The binder covers a mostly helical surface of its target, an Apea-like HEPN domain-containing protein from an unclassified Mesorhizobium. Stretches from the two ends of the target chain meet here, mixing nonpolar and polar side chains.

Target sequence: MQTAPPPTGLWKQTVKDYLVQRIEPRYLAPIADLTKLNRLRGEGFSVATIQCALIEFLAALRAGENYKYKNPDINNFEYKNSSKLFTEFLANQAPFSNTFTAAAAGDFYRDIRCGLLHEGQSKNGWLVKKGSRAGVVVDWGSPCILYWENLQDAITAYLKQYYRDLEIDQSLQSAFIRKYNHLSTNAI

Starting minibinder, 66 residues: NKKLKKKYKKAREEALKTKTPKEARKLLEKKLAELKKEFPELSDEQIEEAIDLGVKSHELYKIQKQ

This is the structural model for those sequences.
Amino acid sequence: MQTAPPPTGLWKQTVKDYLVQRIEPRYLAPIADLTKLNRLRGEGFSVATIQCALIEFLAALRAGENYKYKNPDINNFEYKNSSKLFTEFLANQAPFSNTFTAAAAGDFYRDIRCGLLHEGQSKNGWLVKKGSRAGVVVDWGSPCILYWENLQDAITAYLKQYYRDLEIDQSLQSAFIRKYNHLSTNAI
Amino acid sequence: NKKLKKKYKKAREEALKTKTPKEARKLLEKKLAELKKEFPELSDEQIEEAIDLGVKSHELYKIQKQ
């Protein structure tokens, strides 16, 4: 039995209308606006908080998994363990995998993502700085230093490649469809 | 609101049965306008988002079914 090819340009148009037009105003533009505030302190924590939310969303989007509070069924692409989803994404996906091993991503999740969301500060003495000329996302020292501007560059590079991959990778396309059907169900 | 969610689910299901995304948009516009009359707490922005997502679901339906 013959299968029809997808309409020409379907995935290019999908990326434009349903990812770029949604991620840009909801995440990227607000981050850019925060970077312009030029305060002495505070905006780095806000930027990093939004960045962690975006990373978690991108991890779920790539996996085609939907958060379920009660009785998540992995065979139905449902998850509750945000730590695993987040850390595996950072450890496995370029360009984040240049900075994060699985163990290092776990430290970042605990100390940055959870610290900022639950305690309003980083944990275990991390510093949060704007950027460095070397382009280092995290300096794994004592203390660890997050360079949030360089993290933003990594996020942008990931998105660029993800948008291109979505046009040809059937596994990513299936994951996207699962995620967008869920979004449609929950729109109202 | 359970009644709202049930009616919205039905509208999405009906839209997926239409032949083209253009027909799906027309059906969703009609059904969700009716829904807004019954549930005035719905914002225009919620309605627009739901229509856009429903039309995209229709466009992707063929791919999922193969």
């Amino acid at each position: 039995m013959q299968t029809a090819p997808p309409p020409t340009g379907l995935w290019k148009q999908t990326v434009k209308d349903y990812l770029v037009q949604r991620i840009e105003p909801r995440y990227l533009a607000p981050i850019a606006d925060l970077t312009k505030l030029n305060r002495l302190r505070g905006e780095g924590f806000s930027v990093a908080t939004i960045q962690c939310a975006l990373i978690e969303f991108l991890a779920a989007l790539r996996a085609g998994e939907n958060y379920k509070y009660k009785n998540p069924d992995i065979n139905n692409f449902e998850y509750k363990n945000s730590s695993k989803l987040f850390t595996e994404f950072l450890a496995n996906q370029a360009p984040f995998s240049n900075t994060f091993t699985a163990a290092a991503a776990g430290d970042f999740y605990r100390d940055i993502r959870c610290g900022l969301l639950h305690e309003g500060q980083s944990k275990n003495g991390w510093l949060v700085k704007k950027g460095s000329r070397a382009g280092v996302v995290v300096d794994w020292g004592s203390p660890c230093i997050l360079y949030w501007e360089n993290l933003q560059d990594a996020i942008t590079a990931y998105l660029k490649q993800y948008y291109r991959d979505l046009e040809i990778d059937q596994s990513l396309q299936s994951a996207f469809i699962r995620k967008y059907n869920h979004l449609s169900t929950n729109a109202i | 609101n359970k009644k709202l969610k049930k009616k919205y689910k039905k509208a999405r299901e009906e839209a997926l049965k239409t032949k083209t995304p253009k027909e799906a948009r027309k059906l969703l516009e009609k059904k969700l306008a009716e829904l807004k009359k019954e549930f005035p707490e719905l914002s225009d922005e919620q309605i627009e988002e739901a229509i856009d997502l429903g039309v995209k679901s229709h466009e992707l339906y063929k791919i999922q079914k193969q």

At the outset, the binder's third helix lies across this surface, while its first helix meets the target's tail around T185 and I188. All structures and binding effects described here come from computation, not measurement. Each variant is made from, and compared with, the best design so far, called the working design.

Where does predicted binding stand with four swaps: L to I at position 16, L to Y at 53, I to D at 63 and Q to N at 64? Ahead of the start, so this becomes the working design. D63 adds a hydrogen bond to target W11, and N64 bonds to target Q173, S174 and the backbone of Q170. Y53 rests against target S184, its backbone bonding to target Y180, while I16 makes no lasting contact. The new polar bonds may help, but the binder also shifts, and no single swap can take the credit.

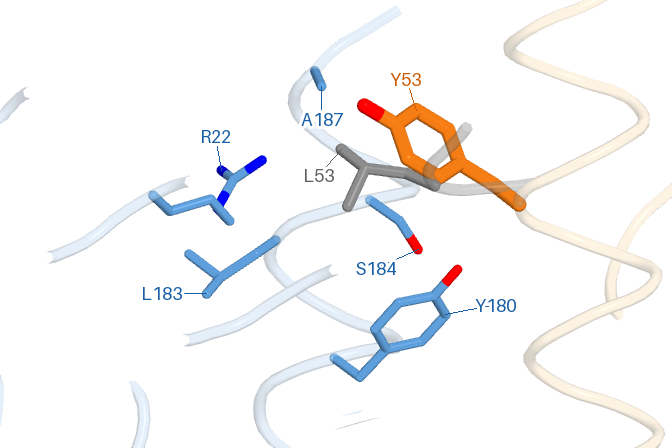
L (gray) to Y (orange) at position 53, with target R22, Y180, L183, S184 and A187 in blue. Throughout, dashed lines are the polar contacts of just the one model drawn; only those that persist from model to model count as bonds in the text.

Do K to R at position 17, Q to A at 46, Y to H at 53 and L to I at 60 give the target a stronger partner? No, a far weaker one is predicted, and it cannot be placed reliably. L60 had nestled among target L10, W11, T14, F176, I177 and Y180, whereas positions 17 and 46 had little or no contact. That makes 53 and 60 the likelier causes.

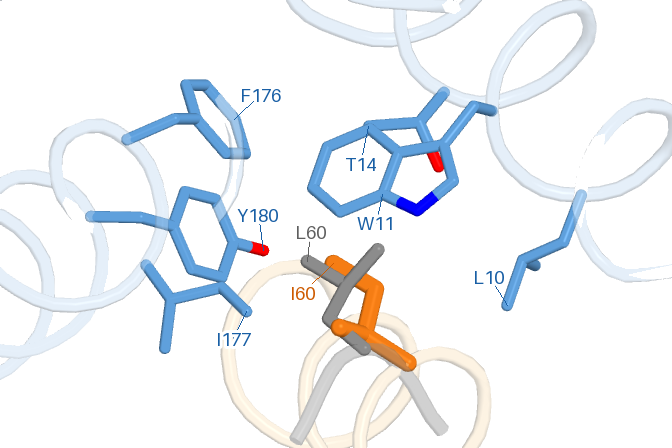
L to I at position 60, with target L10, W11, T14, F176, I177 and Y180.

Does K to R at position 5 compromise binding? No, it is predicted to match the working design, which stays. A hydrogen bond to target N186 gives way to glancing contacts along the tail, suggesting that this bond matters little.

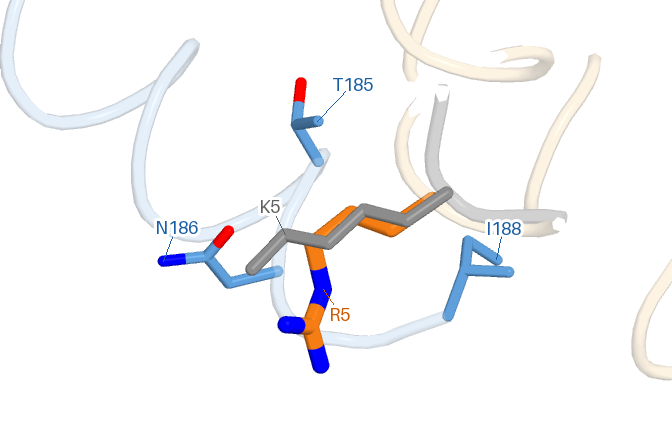
K to R at position 5, with target T185, N186 and I188.

Is predicted binding lower or higher after K to R at position 56? Higher, and the swap is kept. Arginine retains lysine's hydrogen bond to target T14 and contact with target Y180, and adds a salt bridge to target D17. Its longer reach and broad charged tip probably let it serve both polar partners at once.

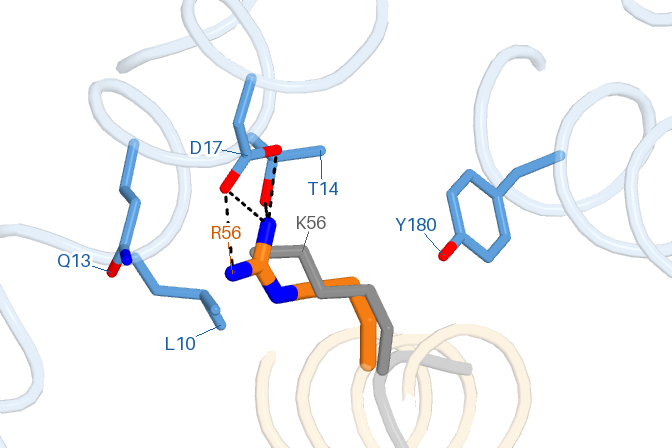
K to R at position 56, with target T14, D17 and Y180.

How would binding shift if the binder, now carrying R56, took on K to R at position 5? It is expected to stay about level, so K5 remains. Both side chains only brush the target's tail, apparently leaving little to choose between them.

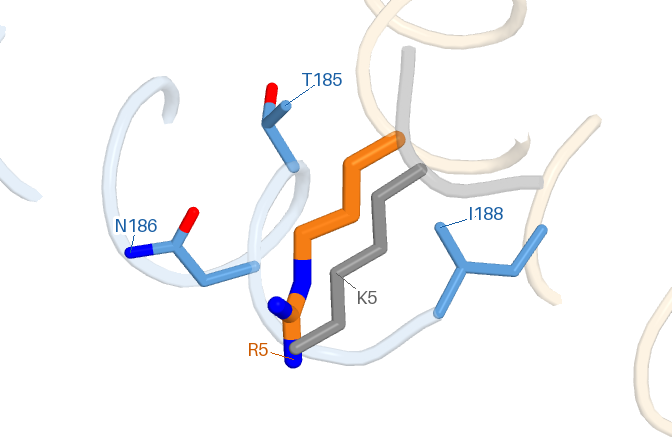
K to R at position 5, beside target T185, N186 and I188.

Where does E to N at position 59 stand relative to the working design? Far behind in predicted binding. Glutamate had leaned against target L10, and the variant has no dependable placement. Asparagine is shorter and uncharged, but that modest contact hardly explains so large a loss.

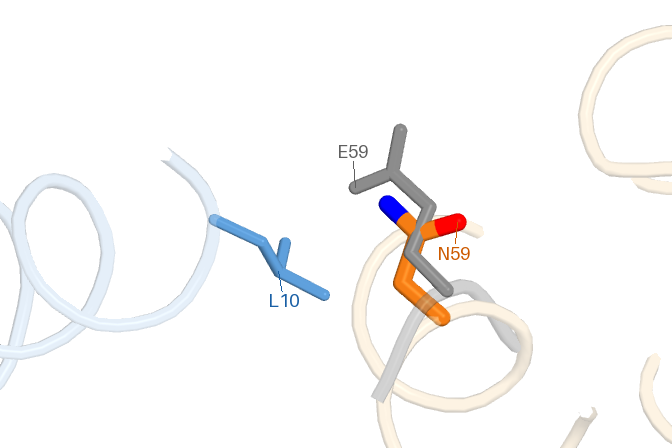
E to N at position 59, overlaid on the working design's pose, with target L10.

Does Y to I at position 8 give the target a stronger partner? No, a much weaker one is predicted. Tyrosine spans target T185 and I188, while isoleucine reaches only the latter. The broad ring probably covers the tail better, and new contacts from binder K5 and R12 do not compensate.

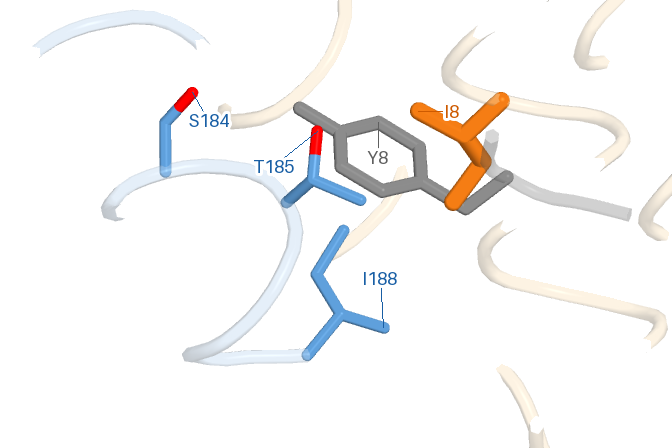
Y to I at position 8, with target S184, T185 and I188.

Does Y to T at position 61 compromise binding? No, it is a large predicted improvement and is carried forward. Either residue only grazes target I177, so local contacts do not explain the gain. Elsewhere, binder L4 settles against target I188 and binder K5 against target T185 and N186, while Y53 loses its backbone bond. Removing the bulky ring may let the binder seat differently.

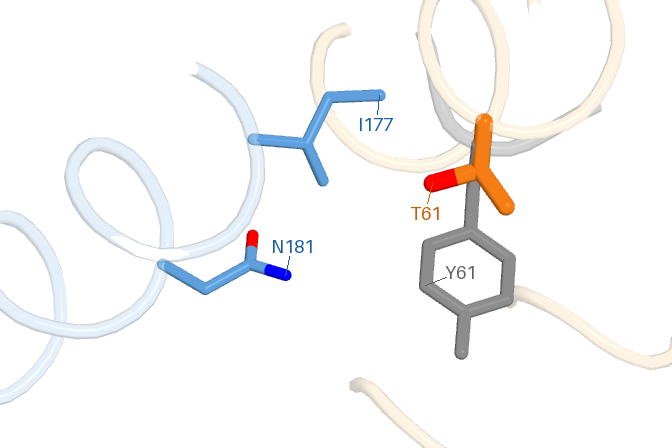
Y to T at position 61, with target I177 and N181.

Is predicted binding lower or higher after R to Y at position 56? Much lower, with no trustworthy bound arrangement. Tyrosine can form hydrogen bonds but cannot replace the salt bridge to target D17, and its rigid ring may fit poorly where a flexible chain lay.

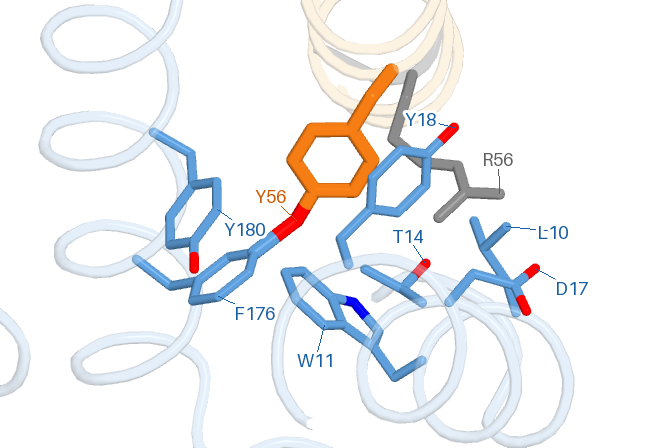
R to Y at position 56, with target T14, D17, Y18 and Y180.

How would binding shift with L to A at position 4, K to E at 9, A to L at 50 and T to S at 61? It is expected to weaken greatly. The small A4 nearly loses target I188 as the larger L50 moves against it. E9 leans on target T185, S61 still only skims target I177, and binder Y53 loses its packing with target Y180. The new contacts seem not to offset the losses, though no swap can be singled out.

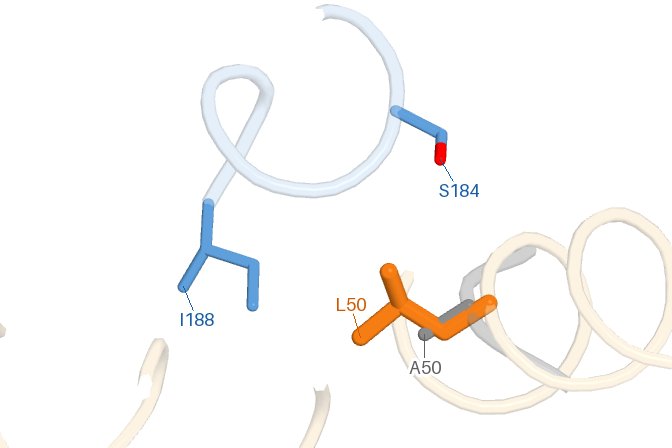
A to L at position 50, with target S184 and I188.

Where does L to V at position 60 stand in predicted binding? Behind the working design. Valine keeps contact with target L10, W11, T14 and I177 but no longer reaches F176. Being a carbon shorter, it probably leaves this hydrophobic pocket partly empty.

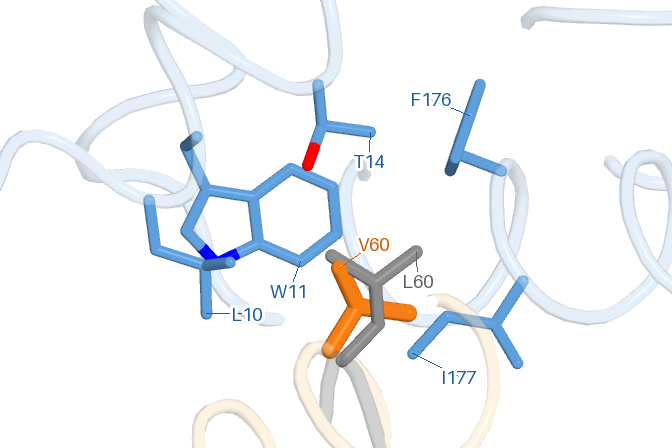
L to V at position 60, with target L10, W11, T14, F176 and I177.

Do Y to W at position 8, R to K at 56, E to D at 59 and N to H at 64 make a stronger partner? No, a far weaker one is predicted, and its position on the target is uncertain. Lysine at 56 has already fared worse than arginine. The other swaps alter residues that touched the target's tail, its L10 and its polar patch around Q173. Even similar side chains differ in reach and shape, and any of these could contribute.

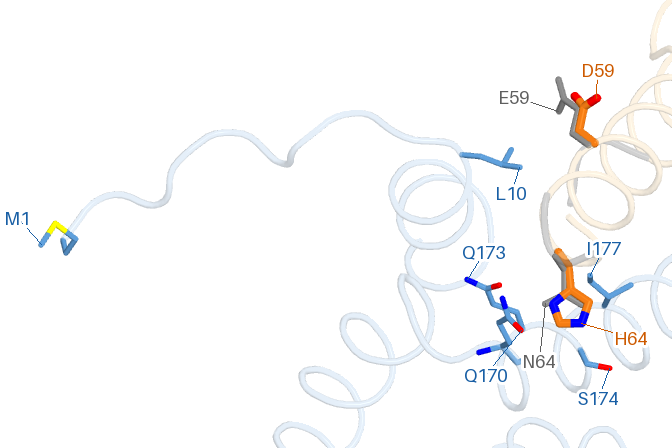
N to H at position 64 and E to D at 59, with target L10, Q170, Q173, S174 and I177.

Do P to A at position 21, S to H at 57, L to N at 60 and D to K at 63 compromise predicted binding? Yes, severely, and no reliable complex emerges. P21 had no steady target contact, but S57 had hydrogen-bonded to target N181 and D63 to target W11. Added bulk at 57, a polar amide in the hydrophobic pocket at 60 and reversed charge at 63 are all plausible causes.

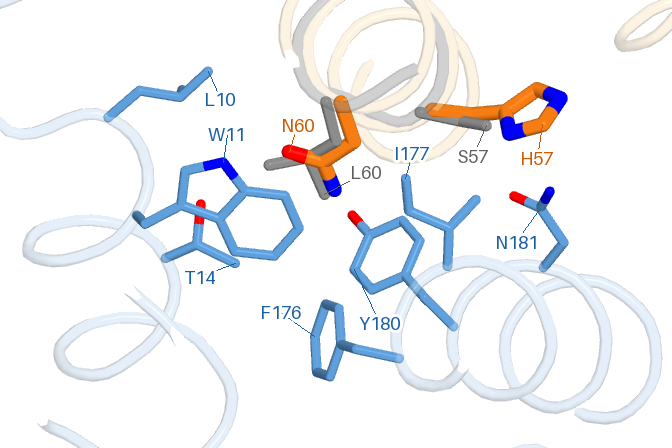
L to N at position 60 and S to H at 57, overlaid on the working design's pose, with target W11, F176, Y180 and N181.

Is modelled binding lower or higher after Y to K at position 8? Far lower. Lysine hydrogen-bonds to the backbone of target T185 and A187, but gives up the ring's packing against target T185 and I188. Together with the isoleucine result, this suggests that broad coverage matters more here than added hydrogen bonds.

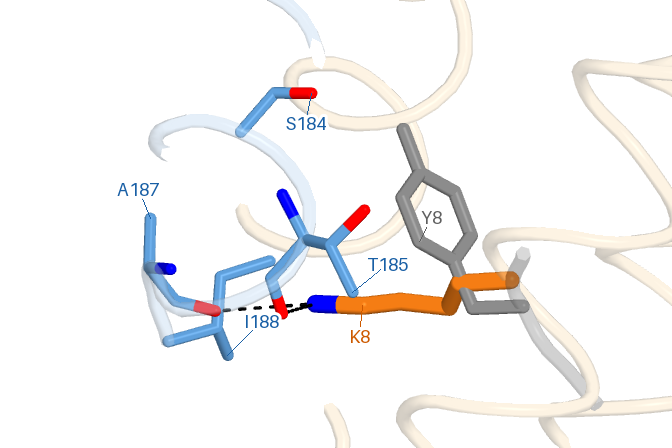
Y to K at position 8, with target S184, T185, A187 and I188.

How would binding shift if the binder took on R to E at position 56? It is predicted to weaken sharply. Glutamate still bonds to target T14 and lies against target Y180, but the salt bridge goes, as do some first-helix contacts. A negative charge near target D17 probably turns attraction into repulsion.

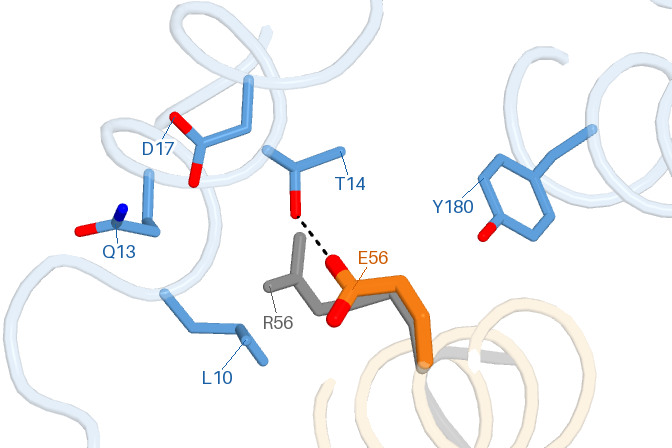
R to E at position 56, with target T14, D17 and Y180.

Where does a variant stand with K to T at position 9, S to T at 57, L to I at 60 and T to M at 61? Far behind in predicted binding. T57 touches target N181 without serine's hydrogen bond. Yet I60 keeps all of leucine's pocket neighbours, T9 meets target T185 and M61 meets target I177, so contacts alone explain little. Threonine and isoleucine branch close to the backbone, which may suit these helices poorly.

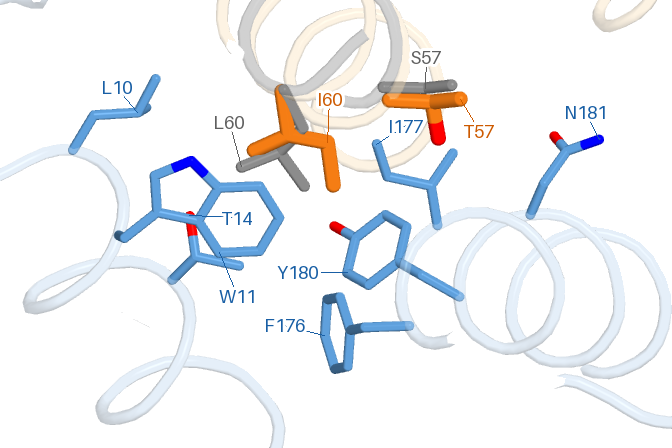
L to I at position 60 and S to T at 57, with target W11, F176, I177, Y180 and N181.

Does Y to N at position 53 give the target a stronger partner? No, a weaker one is predicted. Asparagine hydrogen-bonds to target Y180 and still touches target S184, but loses the ring's packing with target Y18 and Y180. Binder R56 also loses its bonds to target T14 and D17, so the tyrosine may help hold that arginine in place.

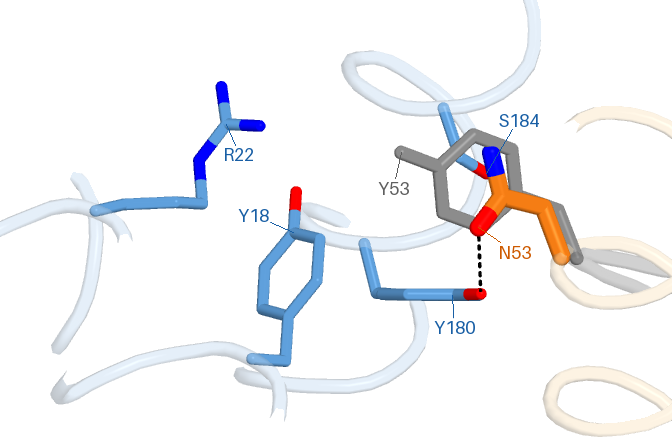
Y to N at position 53, with target Y18, R22, Y180 and S184.

The best design overall carries I16, Y53, R56, T61, D63 and N64, and is predicted to bind far better than the start.

Final sequence: NKKLKKKYKKAREEAIKTKTPKEARKLLEKKLAELKKEFPELSDEQIEEAIDYGVRSHELTKDNKQ

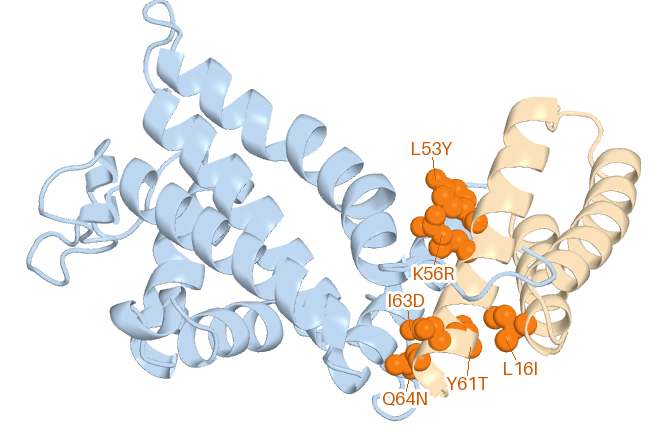
The final complex, with the target pale blue, the binder pale orange and side chains changed from the start as orange spheres.

The predictions favor a third helix with leucine at 60, filling the target's pocket as far as F176, and arginine at 56, linking target T14 and D17. Around these they favor tyrosine at 53 against target Y18 and Y180, glutamate over asparagine at 59, and threonine over bulky tyrosine at 61. Small polar residues at 57, 63 and 64 supply hydrogen bonds, though none was tested alone. On the first helix, tyrosine is preferred at 8 for covering the target's tail, while 5 accepts lysine or arginine where tested. The changes to avoid are shortening 60, giving up the positive charge at 56, and trading the rings at 8 or 53 for hydrogen bonds.